# A helical minibinder for a DUF86 domain-containing protein

Target, a DUF86 domain-containing protein from an Actinomycetota bacterium: MIRSDEQRVADILEFADKLERYVLKGYDEFCSEFGTGLAVERLLELIGEATSHLSDEYKQSIPEIPWKEIAGMRTLLAHAYHRIDFAIVWTTATTSVPELARYIRAK

Starting minibinder, 80 residues long: QRLTRRERALRLLKRFITAIAFVWIAIELRRLEVEAAIEEAEEGSEEARRLREELRELRRLSRMARRMLHRLVERYRRLQ

Co-folded model of the target and the binder:
Amino acid sequence: MIRSDEQRVADILEFADKLERYVLKGYDEFCSEFGTGLAVERLLELIGEATSHLSDEYKQSIPEIPWKEIAGMRTLLAHAYHRIDFAIVWTTATTSVPELARYIRAK
Amino acid sequence: QRLTRRERALRLLKRFITAIAFVWIAIELRRLEVEAAIEEAEEGSEEARRLREELRELRRLSRMARRMLHRLVERYRRLQ
Repeated sequence: MIRSDEQRVADILEFADKLERYVLKGYDEFCSEFGTGLAVERLLELIGEATSHLSDEYKQSIPEIPWKEIAGMRTLLAHAYHRIDFAIVWTTATTSVPELARYIRAK
Repeated sequence: QRLTRRERALRLLKRFITAIAFVWIAIELRRLEVEAAIEEAEEGSEEARRLREELRELRRLSRMARRMLHRLVERYRRLQ
């Protein structure tokens, strides 16, 4: 189980790094470039999936991370993707995910 | 380090944007729950009627939060 958490953390950090590269271009490029929004949405789903497999013990060790919001975004992308717009995706990608990565690396 | 007036405004906007995004996600997750409960409820029942009333309110709140988020994100972009 500790080994499982280690693998999930590595995946999360890899996905967060990739996501950062897509959002560095800025909001206008994110909204207008075909494919960028889809890539960011997919990375958010992958991050959410990896976090859903983290142990409760691991998540409780870093309560500063907005675990519910990250899982919630993945849930909405999986079950209500037509309600998702660029502002929400952008916000999650540029706030919650960087905070997640920052706290994981500091641990 | 001292922040400029612009940098302080950007930090504040980011906090508001994040908070509104969290609220919107919570509303939408509750919408999913209520929608599922409506599917399980007996048609015409008082429970189904109460759930549909809640869904209407959640839709209204969702639209308000979305509009607020878009205004704040636009303001944030213009200050950058």

All structures and binding effects described here were predicted by computation, and none was measured experimentally.

The site was largely helical. On the binder's first helix, Trp24, Ile25 and Leu29 gathered around target Leu76, while Glu28 and Glu35 formed salt bridges with target Arg83. The second helix reached from target Asp85 across to target Tyr27 and Asp28.

Each variant was compared with the parent sequence, the best design up to that point. Residues belong to the binder unless labelled as the target's.

## Contacts along the two helices

Thr18Lys with His70Arg sharply decreased predicted affinity. Thr18 had grazed target Thr91 and Thr95, while His70 had hydrogen-bonded to target Asp85 and rested against target Ala87. The variant could not be placed reliably, so neither longer, positive side chain could be singled out.

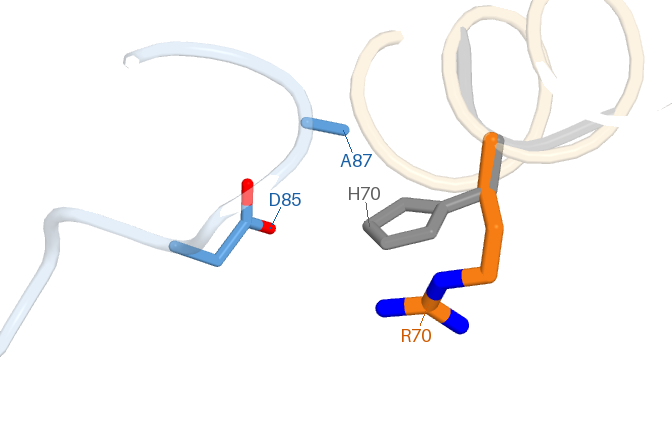
His70Arg overlaid on the parent pose near target Asp85 and Ala87, with the old side chain gray, the new one orange and target residues blue. Dashes in these pictures mark polar contacts in a single prediction; the text counts only contacts that most of the models share.

Pairing Ala21Tyr with His70Arg also caused a large decrease in predicted affinity. The binder adopted another pose, in which neither new residue kept a steady contact. Ala21 had sat against target Thr91, where a tyrosine ring may have lacked room.

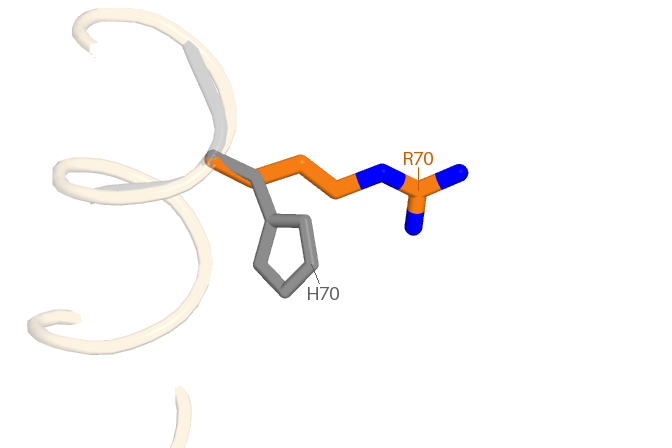
His70Arg, with the parent overlaid on the variant's pose.

With Glu28Asn and Arg77Glu, predicted affinity fell steeply, and no dependable pose emerged. Asn28 removed the charge that had paired with target Arg83, and Glu77 reversed the one that had paired with target Asp28. Repulsion from that aspartate was a plausible contributor.

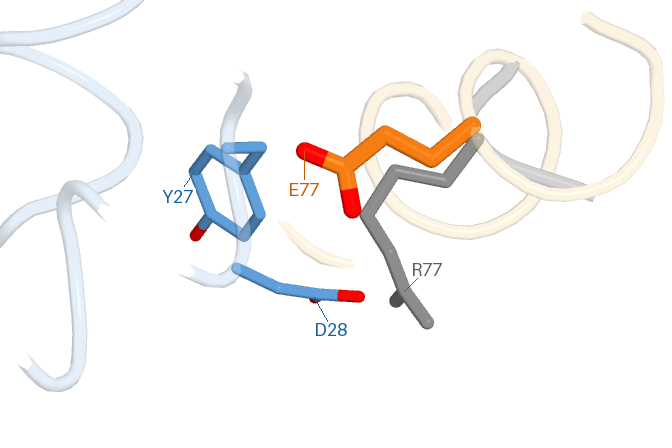
Arg77Glu overlaid on the parent pose, beside target Tyr27 and Asp28.

## Positions outside the contact surface

Arg6Lys, Val23Ala, Ala36Glu and Glu42Gly together increased predicted affinity. The first three lay in the first helix and the last in a loop. None touched the target steadily before or after, so contacts did not explain the gain. All four were carried into the new parent sequence.

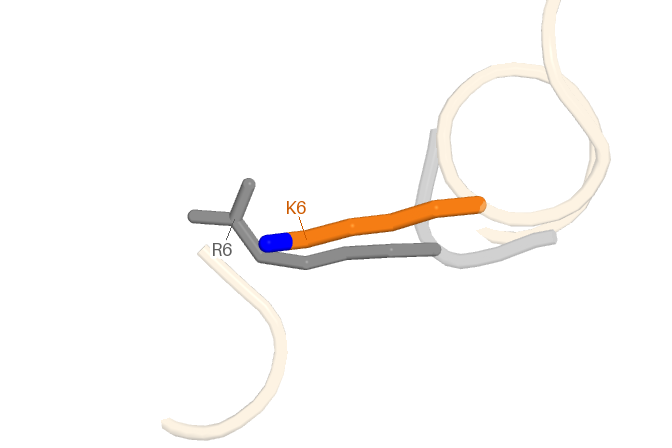
Arg6Lys, with no target residue close enough to draw.

## The face spanning target Leu76, Arg83 and Thr91

Glu28Ile plus Leu32Val greatly decreased predicted affinity. Glu28 had leaned on target Leu76 as well as pairing with target Arg83, and Leu32 had lightly brushed the same area. Both replacements branch close to the backbone and may have suited the helix less well, but the pose was too uncertain to interpret.

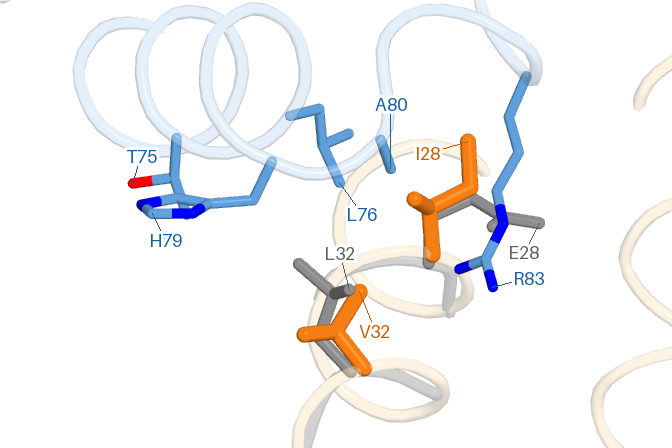
Glu28Ile and Leu32Val overlaid on the parent pose, near target Leu76, His79 and Arg83.

After Phe22Ser and Glu28Gln, predicted affinity was far lower, with no reliable placement. Phe22 had packed against target Pro66 and Glu69, a surface that a small serine probably could not cover. Gln28 kept roughly the shape of glutamate but lacked its charge.

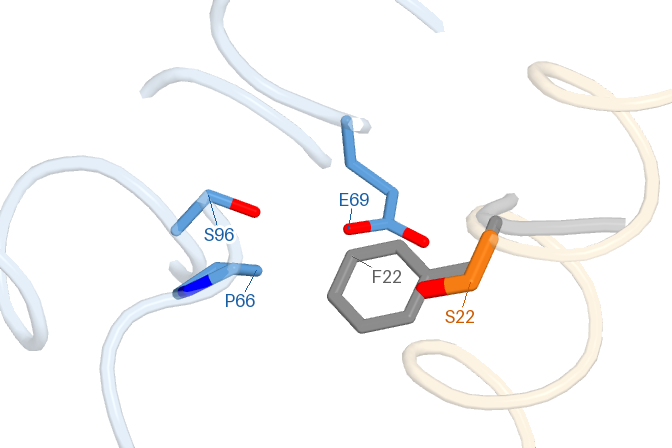
Phe22Ser overlaid on the parent pose, with target Pro66, Glu69 and Ser96.

The combination of Lys14Ser, Arg66Asn, Leu69Gln and His70Gly decreased predicted affinity sharply. Ser14 lost the contact with target Thr95, and Asn66 still touched target Asp85 but without a salt bridge. Gly70 gave up the hydrogen bond to that aspartate and may have loosened the helix. Gln69 retained packing against target Ala87 and Ile88 and added a hydrogen bond to target Thr91, apparently too little to offset the losses.

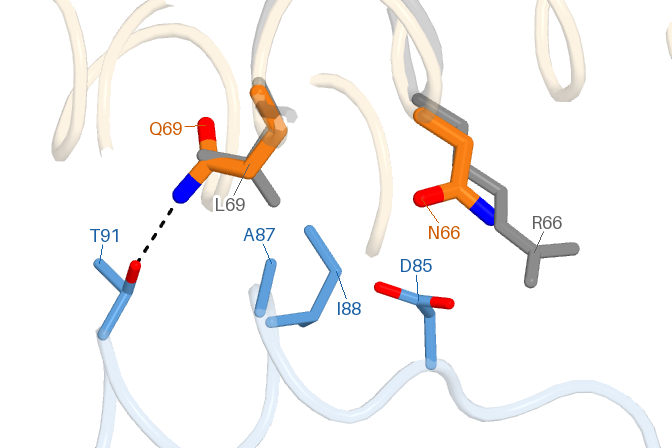
Leu69Gln and Arg66Asn beside target Asp85, Ala87, Ile88 and Thr91.

Glu28Ala, Glu35Arg, Val73Ala and Arg77Lys produced a large drop in predicted affinity and left the pose unresolved. Both acidic partners of target Arg83 were gone, one replaced by a potentially repulsive charge. Ala73 also offered less surface to target Tyr27, although Lys77 preserved the charge that had paired with target Asp28.

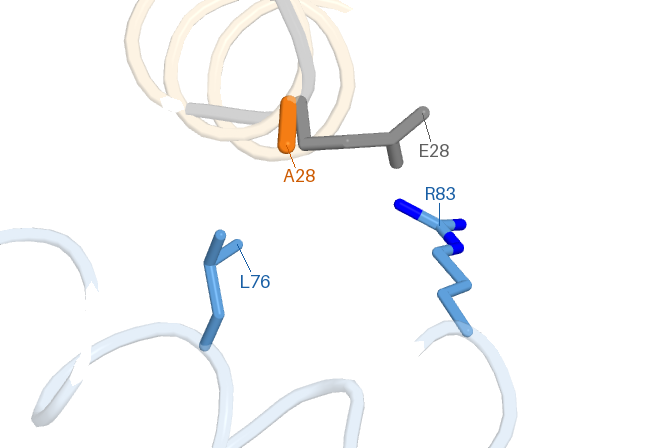
Glu28Ala overlaid on the parent pose, near target Leu76 and Arg83.

For Phe22Arg with Leu69His, predicted affinity decreased. The binder shifted, and Arg22 hydrogen-bonded to target Thr91, whereas Phe22 had covered target Pro66 and Glu69. His69 had no steady partner in this arrangement. Losing the aromatic ring may have helped dislodge the binder.

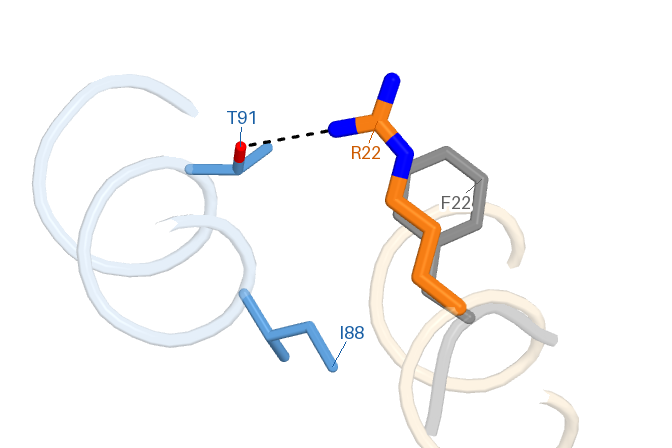
Phe22Arg near target Ile88 and Thr91, with the parent overlaid on the variant's pose.

A variant carrying Phe22Tyr, Glu35Asp, Arg66Lys and Val73Leu had much lower predicted affinity. In its altered pose, Tyr22 only skimmed target Ile88 and Thr91. The other three lost their respective contacts with target Arg83, Asp85 and Tyr27. Each swap was chemically conservative, suggesting that reach and shape mattered too.

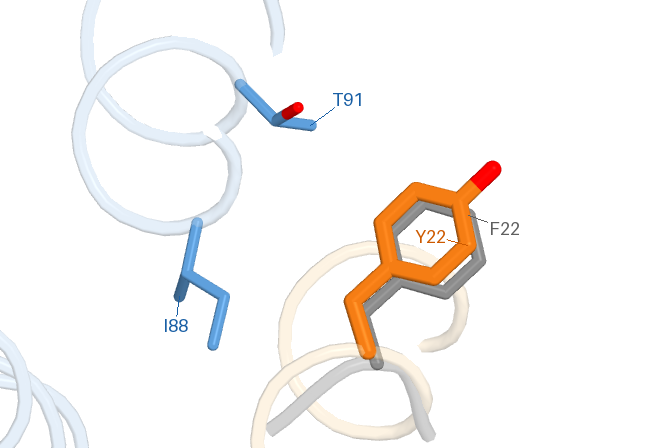
Phe22Tyr near target Ile88 and Thr91, with the parent overlaid on the variant's pose.

Glu28Arg and Leu29Ala strongly decreased predicted affinity. No trustworthy pose was found, but the old contacts suggested two causes. Arg28 could have repelled target Arg83, and Ala29 was probably too short to replace leucine against target Gly72, Thr75 and Leu76.

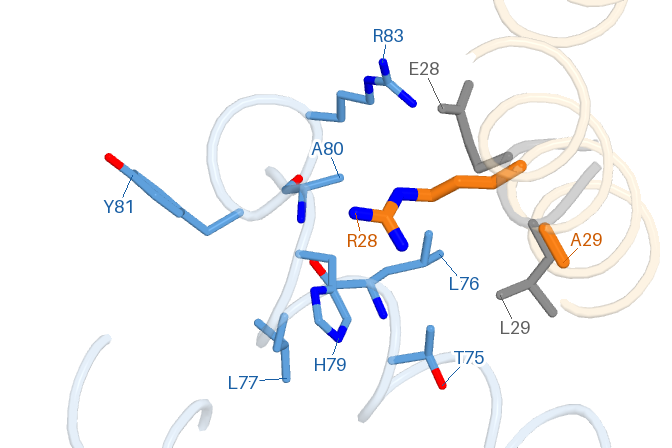
Glu28Arg and Leu29Ala overlaid on the parent pose, around target Thr75, Leu76 and Arg83.

When Ala21Phe was combined with Leu69Phe, predicted affinity fell heavily and the binder's placement became uncertain. Ala21 had met target Thr91, and Leu69 the neighbouring target Ala87 and Ile88. Two rigid rings may have crowded this stretch of target helix.

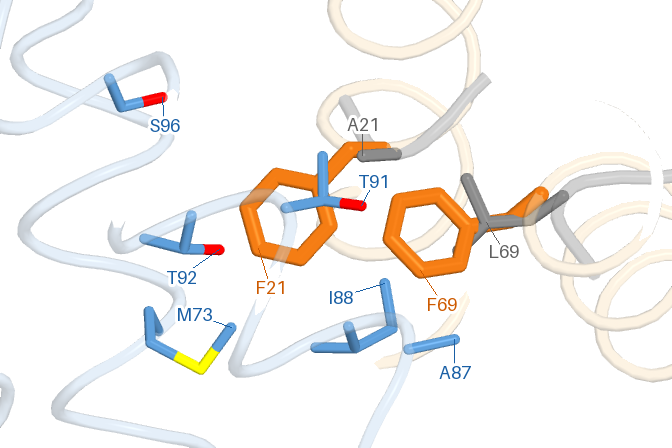
Ala21Phe and Leu69Phe overlaid on the parent pose, near target Ala87, Ile88 and Thr91.

Ala21Val, Leu29Phe, Glu35Leu and Val73Ile likewise gave a large decrease in predicted affinity, without a dependable pose. Three packing residues grew, and Leu35 could not form a salt bridge with target Arg83. Added hydrophobic bulk generally helps only where it fits, and here it may not have.

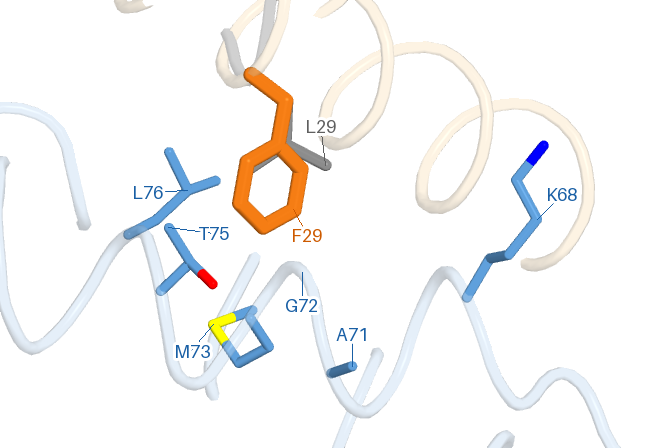
Leu29Phe overlaid on the parent pose, beside target Gly72, Thr75 and Leu76.

## Contacts at target Arg83 and Tyr27

Arg31Tyr with Arg77Asn left predicted affinity essentially unchanged, and neither mutation was kept. Tyr31 still packed against target Arg83, now without a like charge, and Glu28 gained packing there. Asn77 stayed against target Tyr27. However, position 77 lost its salt bridge to target Asp28, as did Glu35 to target Arg83, so gains and losses may have cancelled.

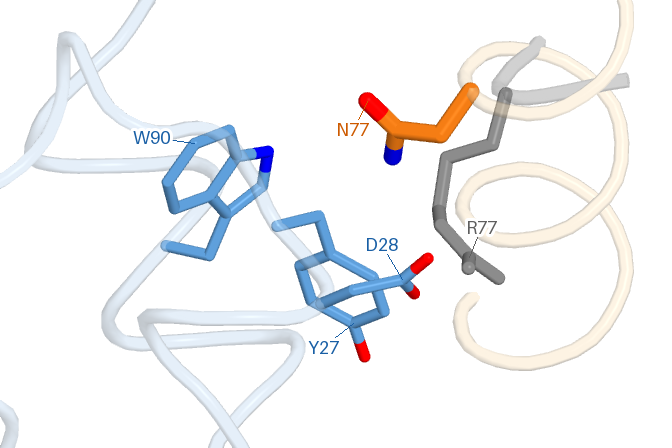
Arg77Asn with target Tyr27, Asp28 and Trp90.

Together, Ala21Leu, Phe22Lys, Glu28Asn and Arg31Met greatly decreased predicted affinity. The binder repositioned, with Lys22 hydrogen-bonding to target Thr91 and the other three making no steady contact. This echoed earlier variants that enlarged Ala21 or replaced Phe22, without isolating either cause.

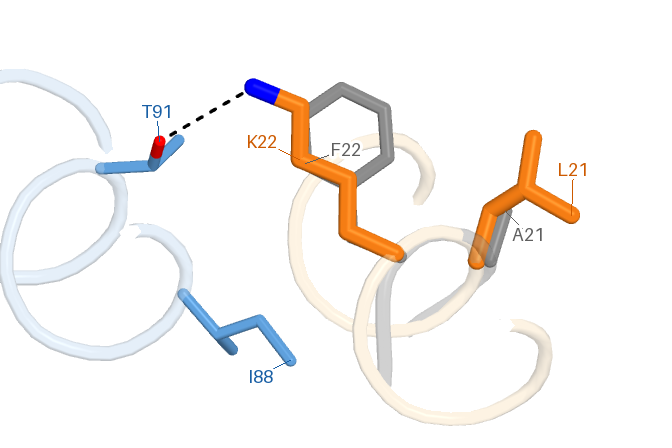
Phe22Lys and Ala21Leu near target Ile88 and Thr91, with the parent overlaid on the variant's pose.

## The second helix at target Asp85 and Thr91

With Leu69His and Arg77Gln, predicted affinity increased, and both joined the parent sequence. His69 preserved packing against target Ala87 and Ile88 while adding a hydrogen bond to target Thr91. Gln77 stayed on target Tyr27 without the salt bridge to target Asp28. Elsewhere, Ala21 gained packing against target Ile88, and His70 eased away from target Ala87.

Histidine's ability to both pack and hydrogen-bond plausibly suited this partly polar patch. It had made neither contact alongside Phe22Arg, suggesting that any benefit depended on the binder holding its pose.

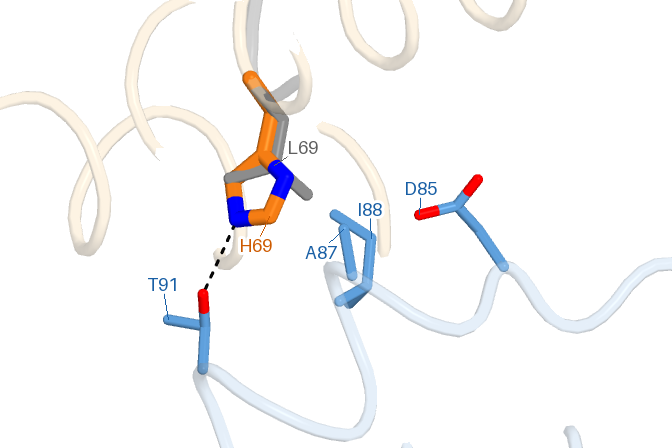
Leu69His beside target Asp85, Ala87, Ile88 and Thr91.

Adding Glu28Asn and His70Arg increased predicted affinity again, and both were retained. His70 had by then only grazed the target, whereas the longer, charged Arg70 formed a salt bridge with target Asp85 and packed against target Ala87. Asn28 gave up the salt bridge to target Arg83 but stayed on target Leu76, where Leu32 regained packing. Both mutations had appeared in much poorer variants, so their effects probably depended on the surrounding sequence.

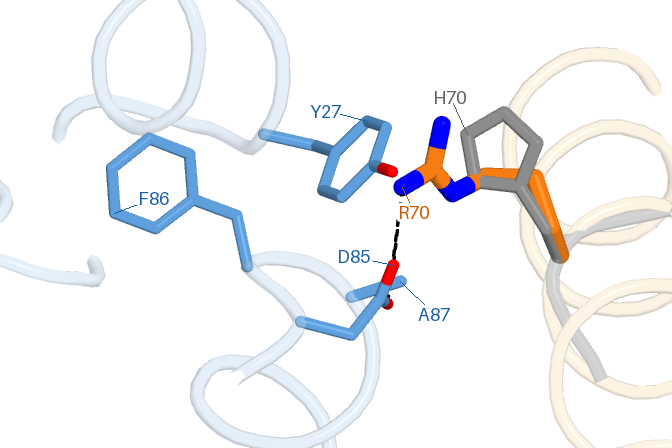
His70Arg with target Tyr27, Asp85, Phe86 and Ala87.

## The whole interface

That last variant was the best design, with far higher predicted affinity than the start: QRLTRKERALRLLKRFITAIAFAWIAINLRRLEVEEAIEEAGEGSEEARRLREELRELRRLSRMARRMHRRLVERYQRLQ

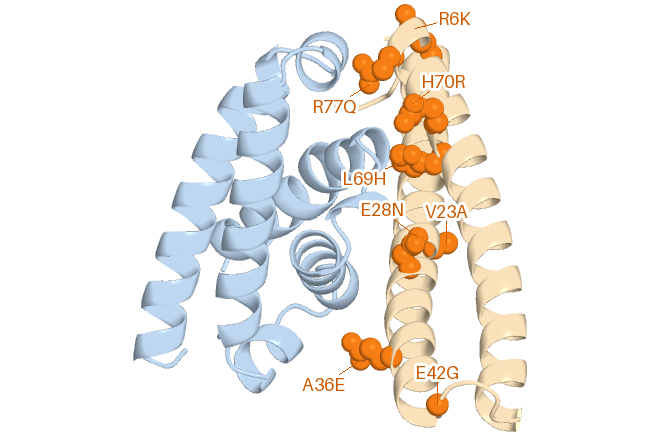
The final complex, with the target pale blue, the binder pale orange and side chains that differ from the start as orange spheres.

The predictions favored a hydrophobic first-helix face, with Trp24, Ile25, Leu29 and Leu32 around target Leu76, although Trp24 and Ile25 were never varied. They also favored a small Ala21 against target Ile88 and Thr91, and Phe22 over target Pro66 and Glu69.

On the second helix, the preferred design had a histidine at 69 to pack and hydrogen-bond, an arginine at 70 to pair with target Asp85, and Val73 against target Tyr27. Neutral amides were acceptable at 28 and 77, so not every starting salt bridge was needed, while Glu35 remained an acidic partner for target Arg83.

The predictions disfavored variants that enlarged Ala21, replaced Phe22 or Leu29, added positive charge at 28 or 35, or put an acid at 77. Because mutations always came in groups, each of these preferences remained an inference from combinations.